# Fitting a minibinder to the helical surface of LafD

Our binder covers a largely helical patch of LafD, a protein from Photobacterium. Here leucine, valine and isoleucine side chains offer a nonpolar surface, with positively charged lysine and arginine close by.

The target sequence: MVSMPKVSPQTLRQLANQLQAATRDENWQAVKQLDLQLRPILLAYRTIPHSSVLEAELAKLKQGHQLAYSALSTARDKVKQHIDSAPEQKERILAYQLAMDME

The starting minibinder, 92 residues long: MELEEAIEEVKRLLEVVREDPNIDPYEVLRSLLEILDDYEDVLNSMILMNYVTAYMDVDKAIESGKSPEEIREILIKYLEEILEELEELAKQ

The predicted pose of the binder on its target:
Amino acid sequence: MVSMPKVSPQTLRQLANQLQAATRDENWQAVKQLDLQLRPILLAYRTIPHSSVLEAELAKLKQGHQLAYSALSTARDKVKQHIDSAPEQKERILAYQLAMDME
Amino acid sequence: MELEEAIEEVKRLLEVVREDPNIDPYEVLRSLLEILDDYEDVLNSMILMNYVTAYMDVDKAIESGKSPEEIREILIKYLEEILEELEELAKQ
Repeated sequence: MVSMPKVSPQTLRQLANQLQAATRDENWQAVKQLDLQLRPILLAYRTIPHSSVLEAELAKLKQGHQLAYSALSTARDKVKQHIDSAPEQKERILAYQLAMDME
Repeated sequence: MELEEAIEEVKRLLEVVREDPNIDPYEVLRSLLEILDDYEDVLNSMILMNYVTAYMDVDKAIESGKSPEEIREILIKYLEEILEELEELAKQ
């Protein structure tokens, strides 16, 4: 089973840093893969006592996940703006083509 | 509105795309976004990631001059993936 590795606080930090970098780069496939890796790890940590070091790394990871969601929501809004303008662009192209044909 | 209703609306959209060889891909993407926005309470990051990726792939395919059939196949792929993710969410 390759999906359930034991992890240290250092490994959690590395994963959090990777999530932040993937989010900054808008690499949504990487964000998806990191999310899939993190879910079983986070479930495992629900059942053990948290040291102050572990709690800090979990807080950083939670913040990184929130930032990824915000960035993704912004990307969705940009897509919505483009899609909302597409019928208008088609109308301009058609009008141009009709004007060319009449010449 | 319930997650099961979102699943049924995505299924309906998928059938429209499968049956209409001249479907406007941006209209499909607009309809899908409206479905997902109506059910935002149940939306997770994986579904939204698939939606944004679907737009990127369709937009790139249109820019590169892919055929309408090729573009429809991209839409079908992502609609099926989003449907799968919605159905898995419904099991929880």

Every structure here is predicted, and every outcome is inferred from those structures rather than measured.

At the start, the binder's third helix lies against target residues that include K32, L72, R76 and V79. Its second helix meets the target from R76 to I83, and its fourth reaches K32. We call the best design so far the template, and each trial makes its replacements there. Replaced residues always belong to the binder.

## 1. Y55F

We begin in helix 3, where Y55 rests against the target's V79, H82 and I83 and hydrogen-bonds to H82. With phenylalanine, the design is predicted to bind worse. No reliable pose emerges, but since only the hydroxyl is removed, the hydrogen bond probably matters.

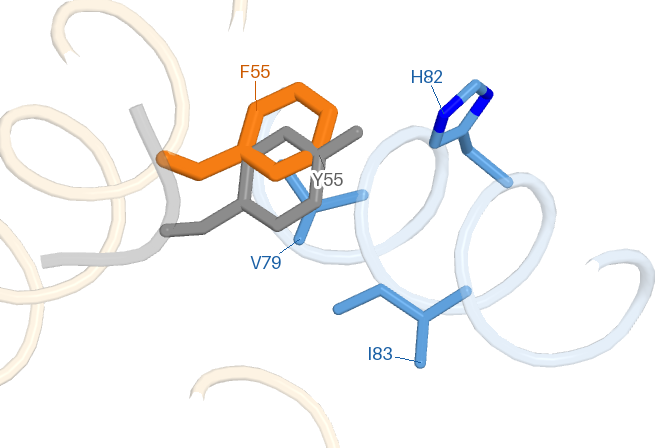
Y55F, with the old side chain in gray, the new one in orange, and target residues V79, H82 and I83 in blue. These views use one predicted model apiece and draw its polar contacts as dashes; the text goes by what most predictions agree on, which may be fewer bonds.

## 2. D37N/L48E

D37 in helix 2 forms a salt bridge with the target's R76, while L48 in helix 3 lies against L72 and R76. The predicted effect is negative, and the binder's placement becomes uncertain. Neutralizing the bridge or putting a charge into a nonpolar contact could each be responsible.

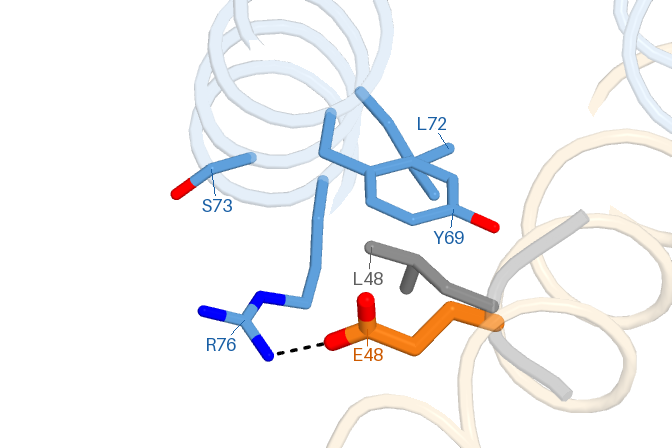
L48E beside target residues Y69, L72, S73 and R76.

## 3. L48P/V52L

This trial pairs L48 with V52, one turn along, which touches the target's L72, A75 and R76. The design comes out behind in the prediction, without a dependable pose. Proline tends to disrupt helices, making it the likelier cause, though we cannot judge the leucine separately.

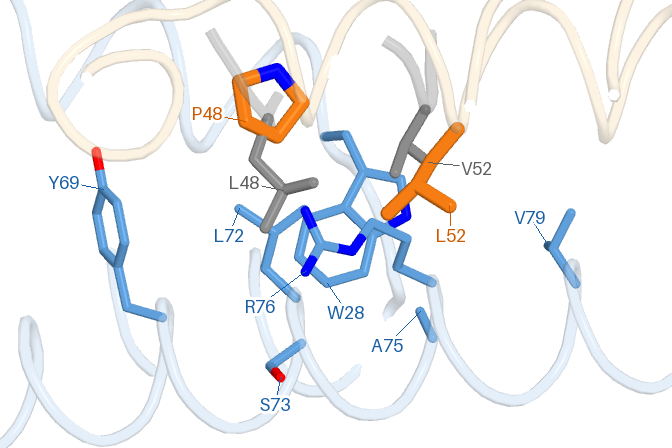
L48P and V52L, with target residues including W28, L72, R76 and V79.

## 4. M56Q

M56 in helix 3 only grazes the target's W28. The modelled interface improves, and M56Q enters the template. Glutamine just brushes E26 and W28, so the contacts explain little, although a polar amide may suit this edge of the site.

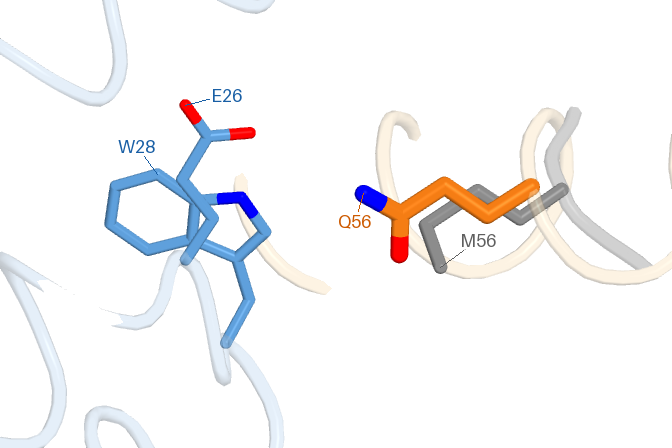
M56Q near the target's E26 and W28.

## 5. E88N

E88, in helix 4, has no consistent contact with LafD. The prediction is essentially unchanged, so we keep the template. Asparagine finds no partner either.

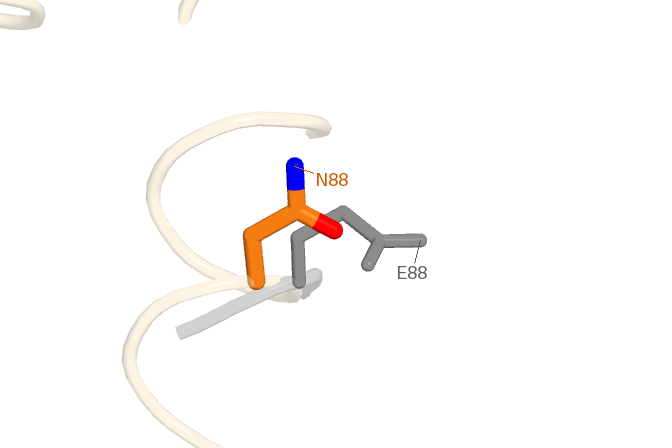
E88N, with no target residue near enough to draw.

## 6. N44G

N44 sits in the loop before helix 3 and does not engage the target. The predicted effect is neutral, and we retain asparagine. Glycine also stays clear, and any added flexibility seems unimportant.

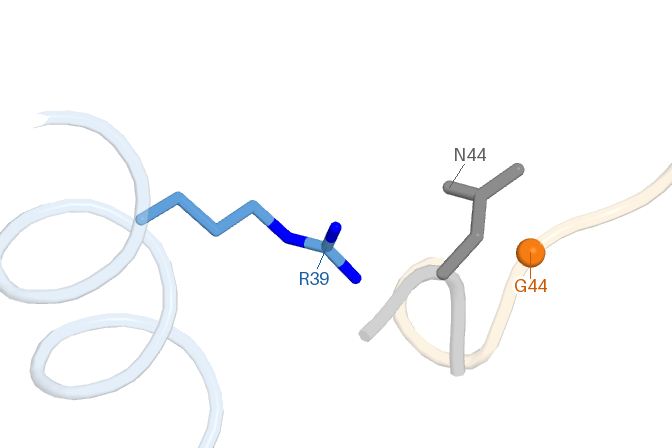
N44G and the target's R39.

## 7. S45D/Y55W

Along helix 3, S45 touches the target's Y69, and Y55 meets V79, H82 and I83. The predicted loss is large, leaving no trustworthy pose. Tryptophan adds bulk and lacks tyrosine's hydroxyl, while aspartate brings a charge beside an aromatic ring. Either could contribute.

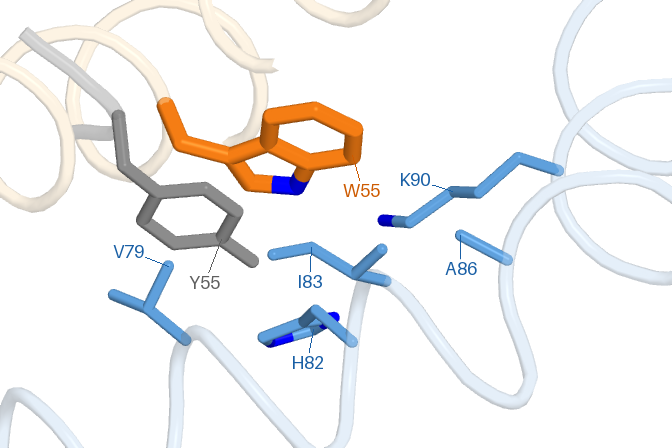
Y55W with target residues including V79, H82 and I83.

## 8. L33W

L33 in helix 2 leans on the target's R76 and K80. With tryptophan, the modelled interface deteriorates, and the binder cannot be placed with confidence. Leucine plausibly fits against the hydrocarbon stems of those charged residues, where a large ring may not.

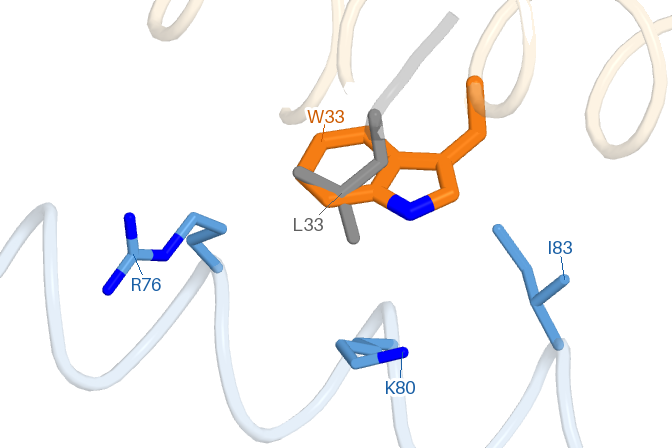
L33W beside the target's R76, K80 and I83.

## 9. R30Y/M49I

In the template, R30 of helix 2 touches the target's I83, hydrogen-bonds to its backbone and forms a salt bridge with D84. M49 of helix 3 contacts V31, K32 and L72. This design is predicted to bind far worse, and its pose is unresolved. Tyrosine cannot supply the salt bridge, and branched isoleucine lacks methionine's reach, but we cannot divide the blame.

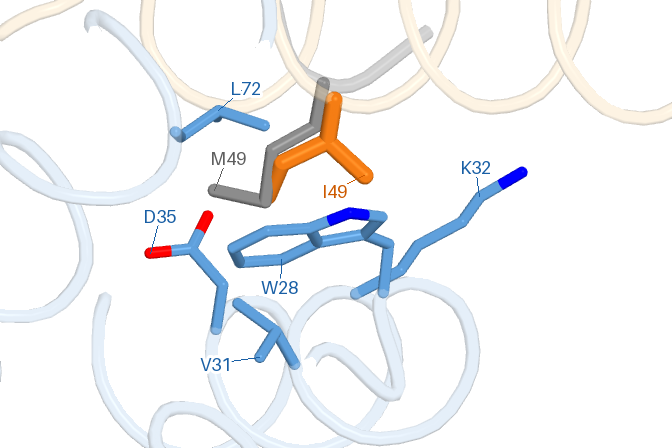
M49I among target residues W28, V31, K32, D35 and L72.

## 10. I62V

I62 lies in helix 3, beyond the stretch that contacts LafD. Valine comes out level in the prediction and is not kept. It makes no lasting contact either, which probably explains the indifference.

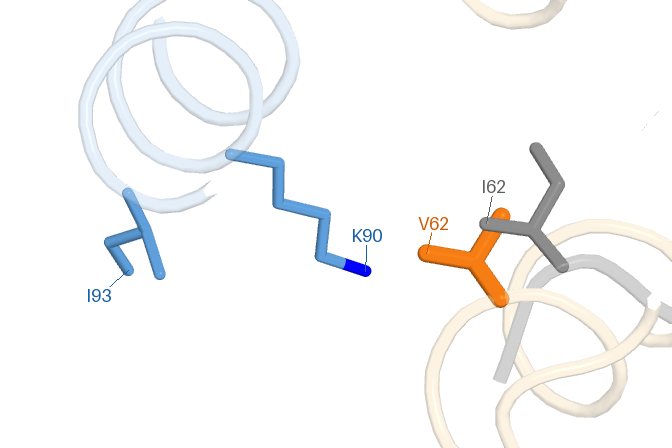
I62V with the target's K90 and I93.

## 11. S45G/V52M

We return to S45, against the target's Y69, and V52, which in this template touches L72 and R76. The predicted gain is large, and both replacements join M56Q in the template.

The binder shifts on the target. M52 reaches W28, L72, A75, R76 and V79, while G45 only skims Y69 and L72. Elsewhere, binder M49 picks up the target's Y69, and binder Q56 hydrogen-bonds to the backbone of E26. In exchange, the binder loses R30's hydrogen bond to the I83 backbone, Y51's contact with V79 and Y55's packing against H82.

Long, flexible methionine may fill nonpolar space that valine cannot reach, and glycine may leave room for the shift. Because they arrive together, the credit belongs to the pair.

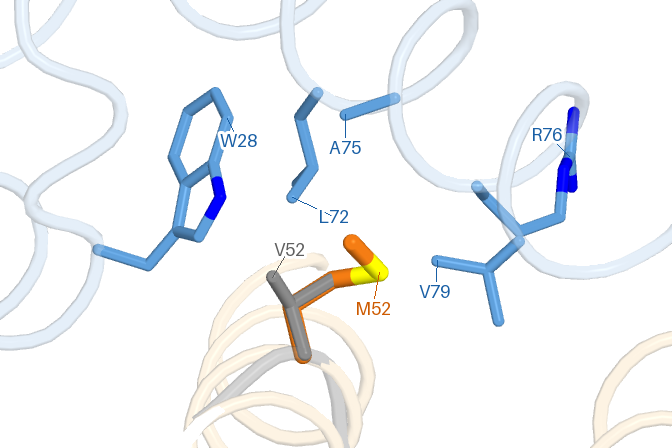
V52M with target residues W28, L72, A75, R76 and V79, the old binder superimposed on the new pose.

## 12. L33K/N50G

L33 now rests on the target's K80, and N50 in helix 3 hydrogen-bonds to K32. The modelled interface deteriorates sharply. K33 touches R76 and K80, bringing its positive charge close to that of R76, and binder D37 loses its salt bridge to K80. G50 hardly reaches K32. Repulsion, the lost polar contacts and glycine's weak preference for helices may all play a part.

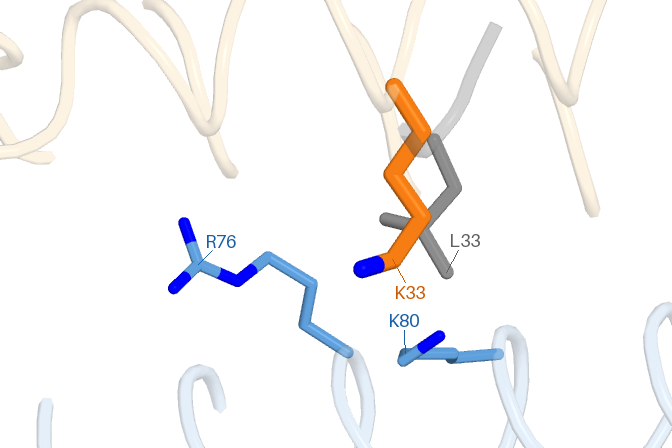
L33K next to the target's R76 and K80.

## 13. D24E

D24 is a loop residue with no stable partner on the target. Lengthening it leaves the prediction about where it was, so the template stands. Glutamate keeps the charge and gains no contact.

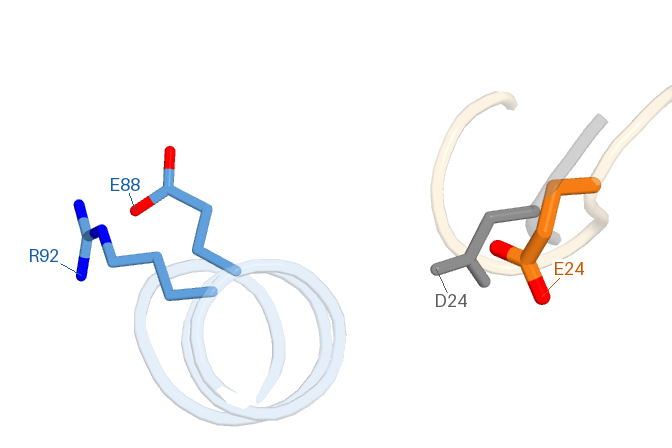
D24E with target residues E88 and R92.

## 14. N50T

Here N50, with its hydrogen bond to the target's K32, is replaced alone. Threonine comes out ahead in the prediction, and we carry it forward. It also hydrogen-bonds to K32, so the contacts do not explain the gain. Perhaps its more constrained side chain holds that bond in a better position.

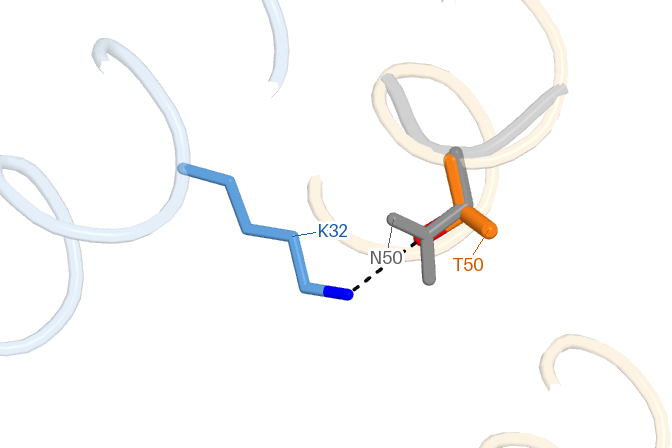
N50T and the target's K32, the old binder superimposed on the new pose.

## 15. E85D

From helix 4, E85 forms a salt bridge with that same K32. The design is predicted to bind about as well, and E85 stays. Aspartate preserves the bridge, suggesting that side-chain length has some latitude here.

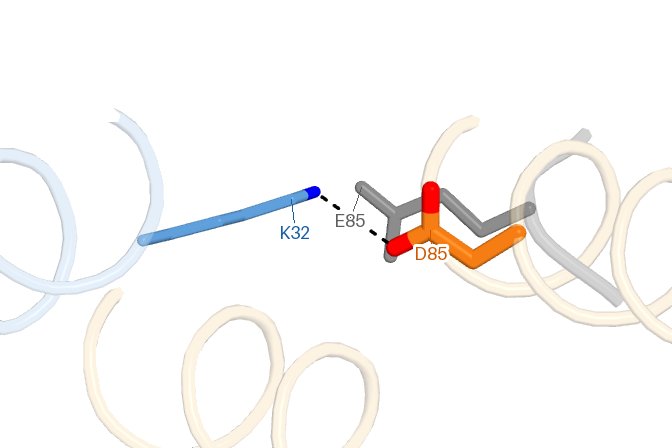
E85D beside the target's K32.

## 16. L33Y

Once more we replace L33, which lies against the target's K80. The result is a predicted loss. Tyrosine touches both R76 and K80, but binder D37 loses its salt bridges to them. A larger side chain may disturb that arrangement, a reading that also fits the tryptophan and lysine trials. Notice that a new contact can come at a neighbor's expense.

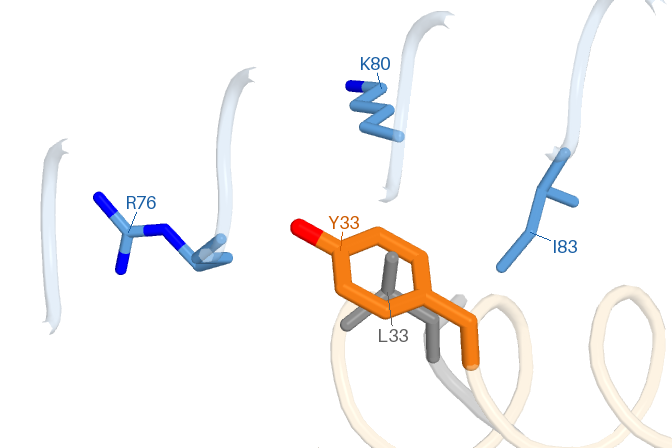
L33Y with target residues R76, K80 and I83.

## 17. S31E

S31 belongs to helix 2 but has no regular contact with LafD. The modelled interface holds steady, and the template is unchanged. Glutamate appears too far from the target for its charge to count.

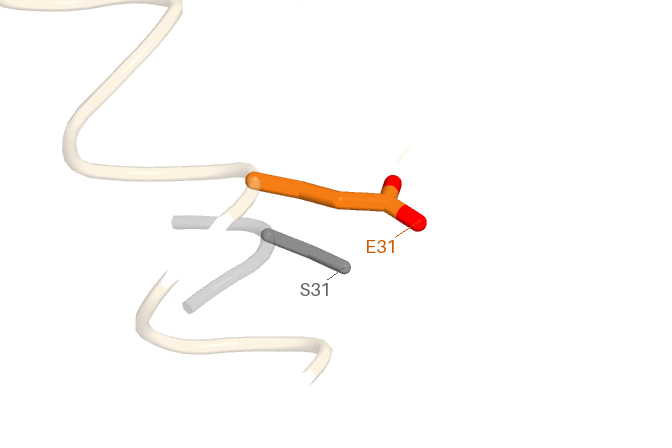
S31E, with no target residue within drawing distance.

## 18. G45A/M46V

Early in helix 3, G45 lightly touches the target's Y69 and L72, while M46 lies across K32, D35 and L36. The prediction is roughly a tie, so neither replacement is adopted. A45 settles against Y69 and binder L33 gains contact with R76, but V46 retains only K32. These changes may cancel.

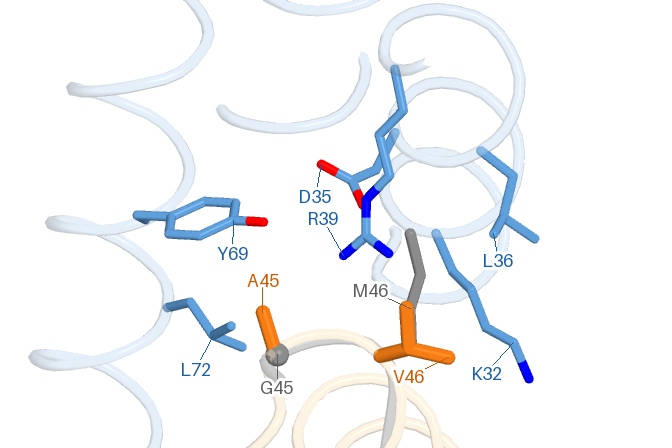
G45A and M46V, with target residues including K32, D35, L36 and Y69.

## 19. D57E/E85D

D57 in helix 3 has no persistent target contact, whereas E85 pairs with the target's K32. We see no appreciable predicted change and keep the template. E57 remains unengaged and D85 maintains the salt bridge, as it does when introduced alone.

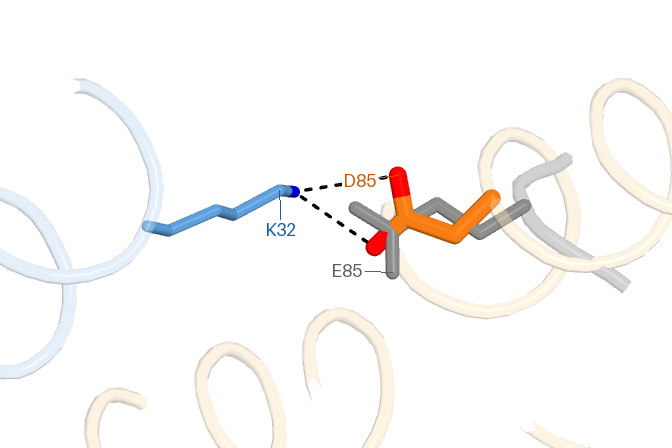
E85D and target residue K32.

## What LafD wants from a binder

The best design carries S45G/N50T/V52M/M56Q. It has a confidently modelled interface and is predicted to bind far better than the starting design.

Its sequence: MELEEAIEEVKRLLEVVREDPNIDPYEVLRSLLEILDDYEDVLNGMILMTYMTAYQDVDKAIESGKSPEEIREILIKYLEEILEELEELAKQ

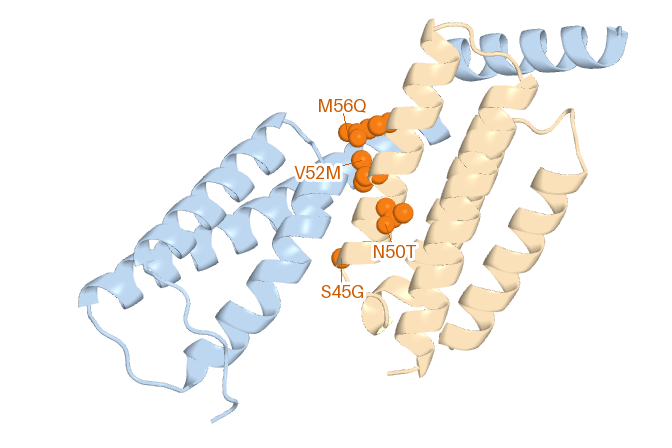
The whole final complex, with the target pale blue, the binder pale orange and side chains that differ from the start as orange spheres.

The predictions favor a nonpolar face on binder helix 3. M46, L48, M49 and M52 together cover the target's W28, V31, L36, Y69, L72, A75 and V79. The largest predicted gain comes from methionine at 52 combined with glycine at 45. Further along, position 55 is best served by tyrosine, which lies on V79 and I83 and hydrogen-bonds to H82.

Around that face, the favored design supplies complementary polar groups. Binder D37 pairs with the target's R76 and K80, and binder R30 with D84. The target's K32 receives a hydrogen bond from threonine at 50 and a salt bridge from either acid at 85. Glutamine at 56 reaches the backbone of the target's E26.

At binder position 33, the predictions favor leucine over aromatic rings, and they argue against removing the hydroxyl at 55. With less certainty, since these replacements come in pairs, they also discourage a positive charge at 33, proline or an acid at 48, and giving up the charges at 30 and 37. The replacements tried at 24, 31, 44, 57, 62 and 88, all outside the contact surface, make little predicted difference.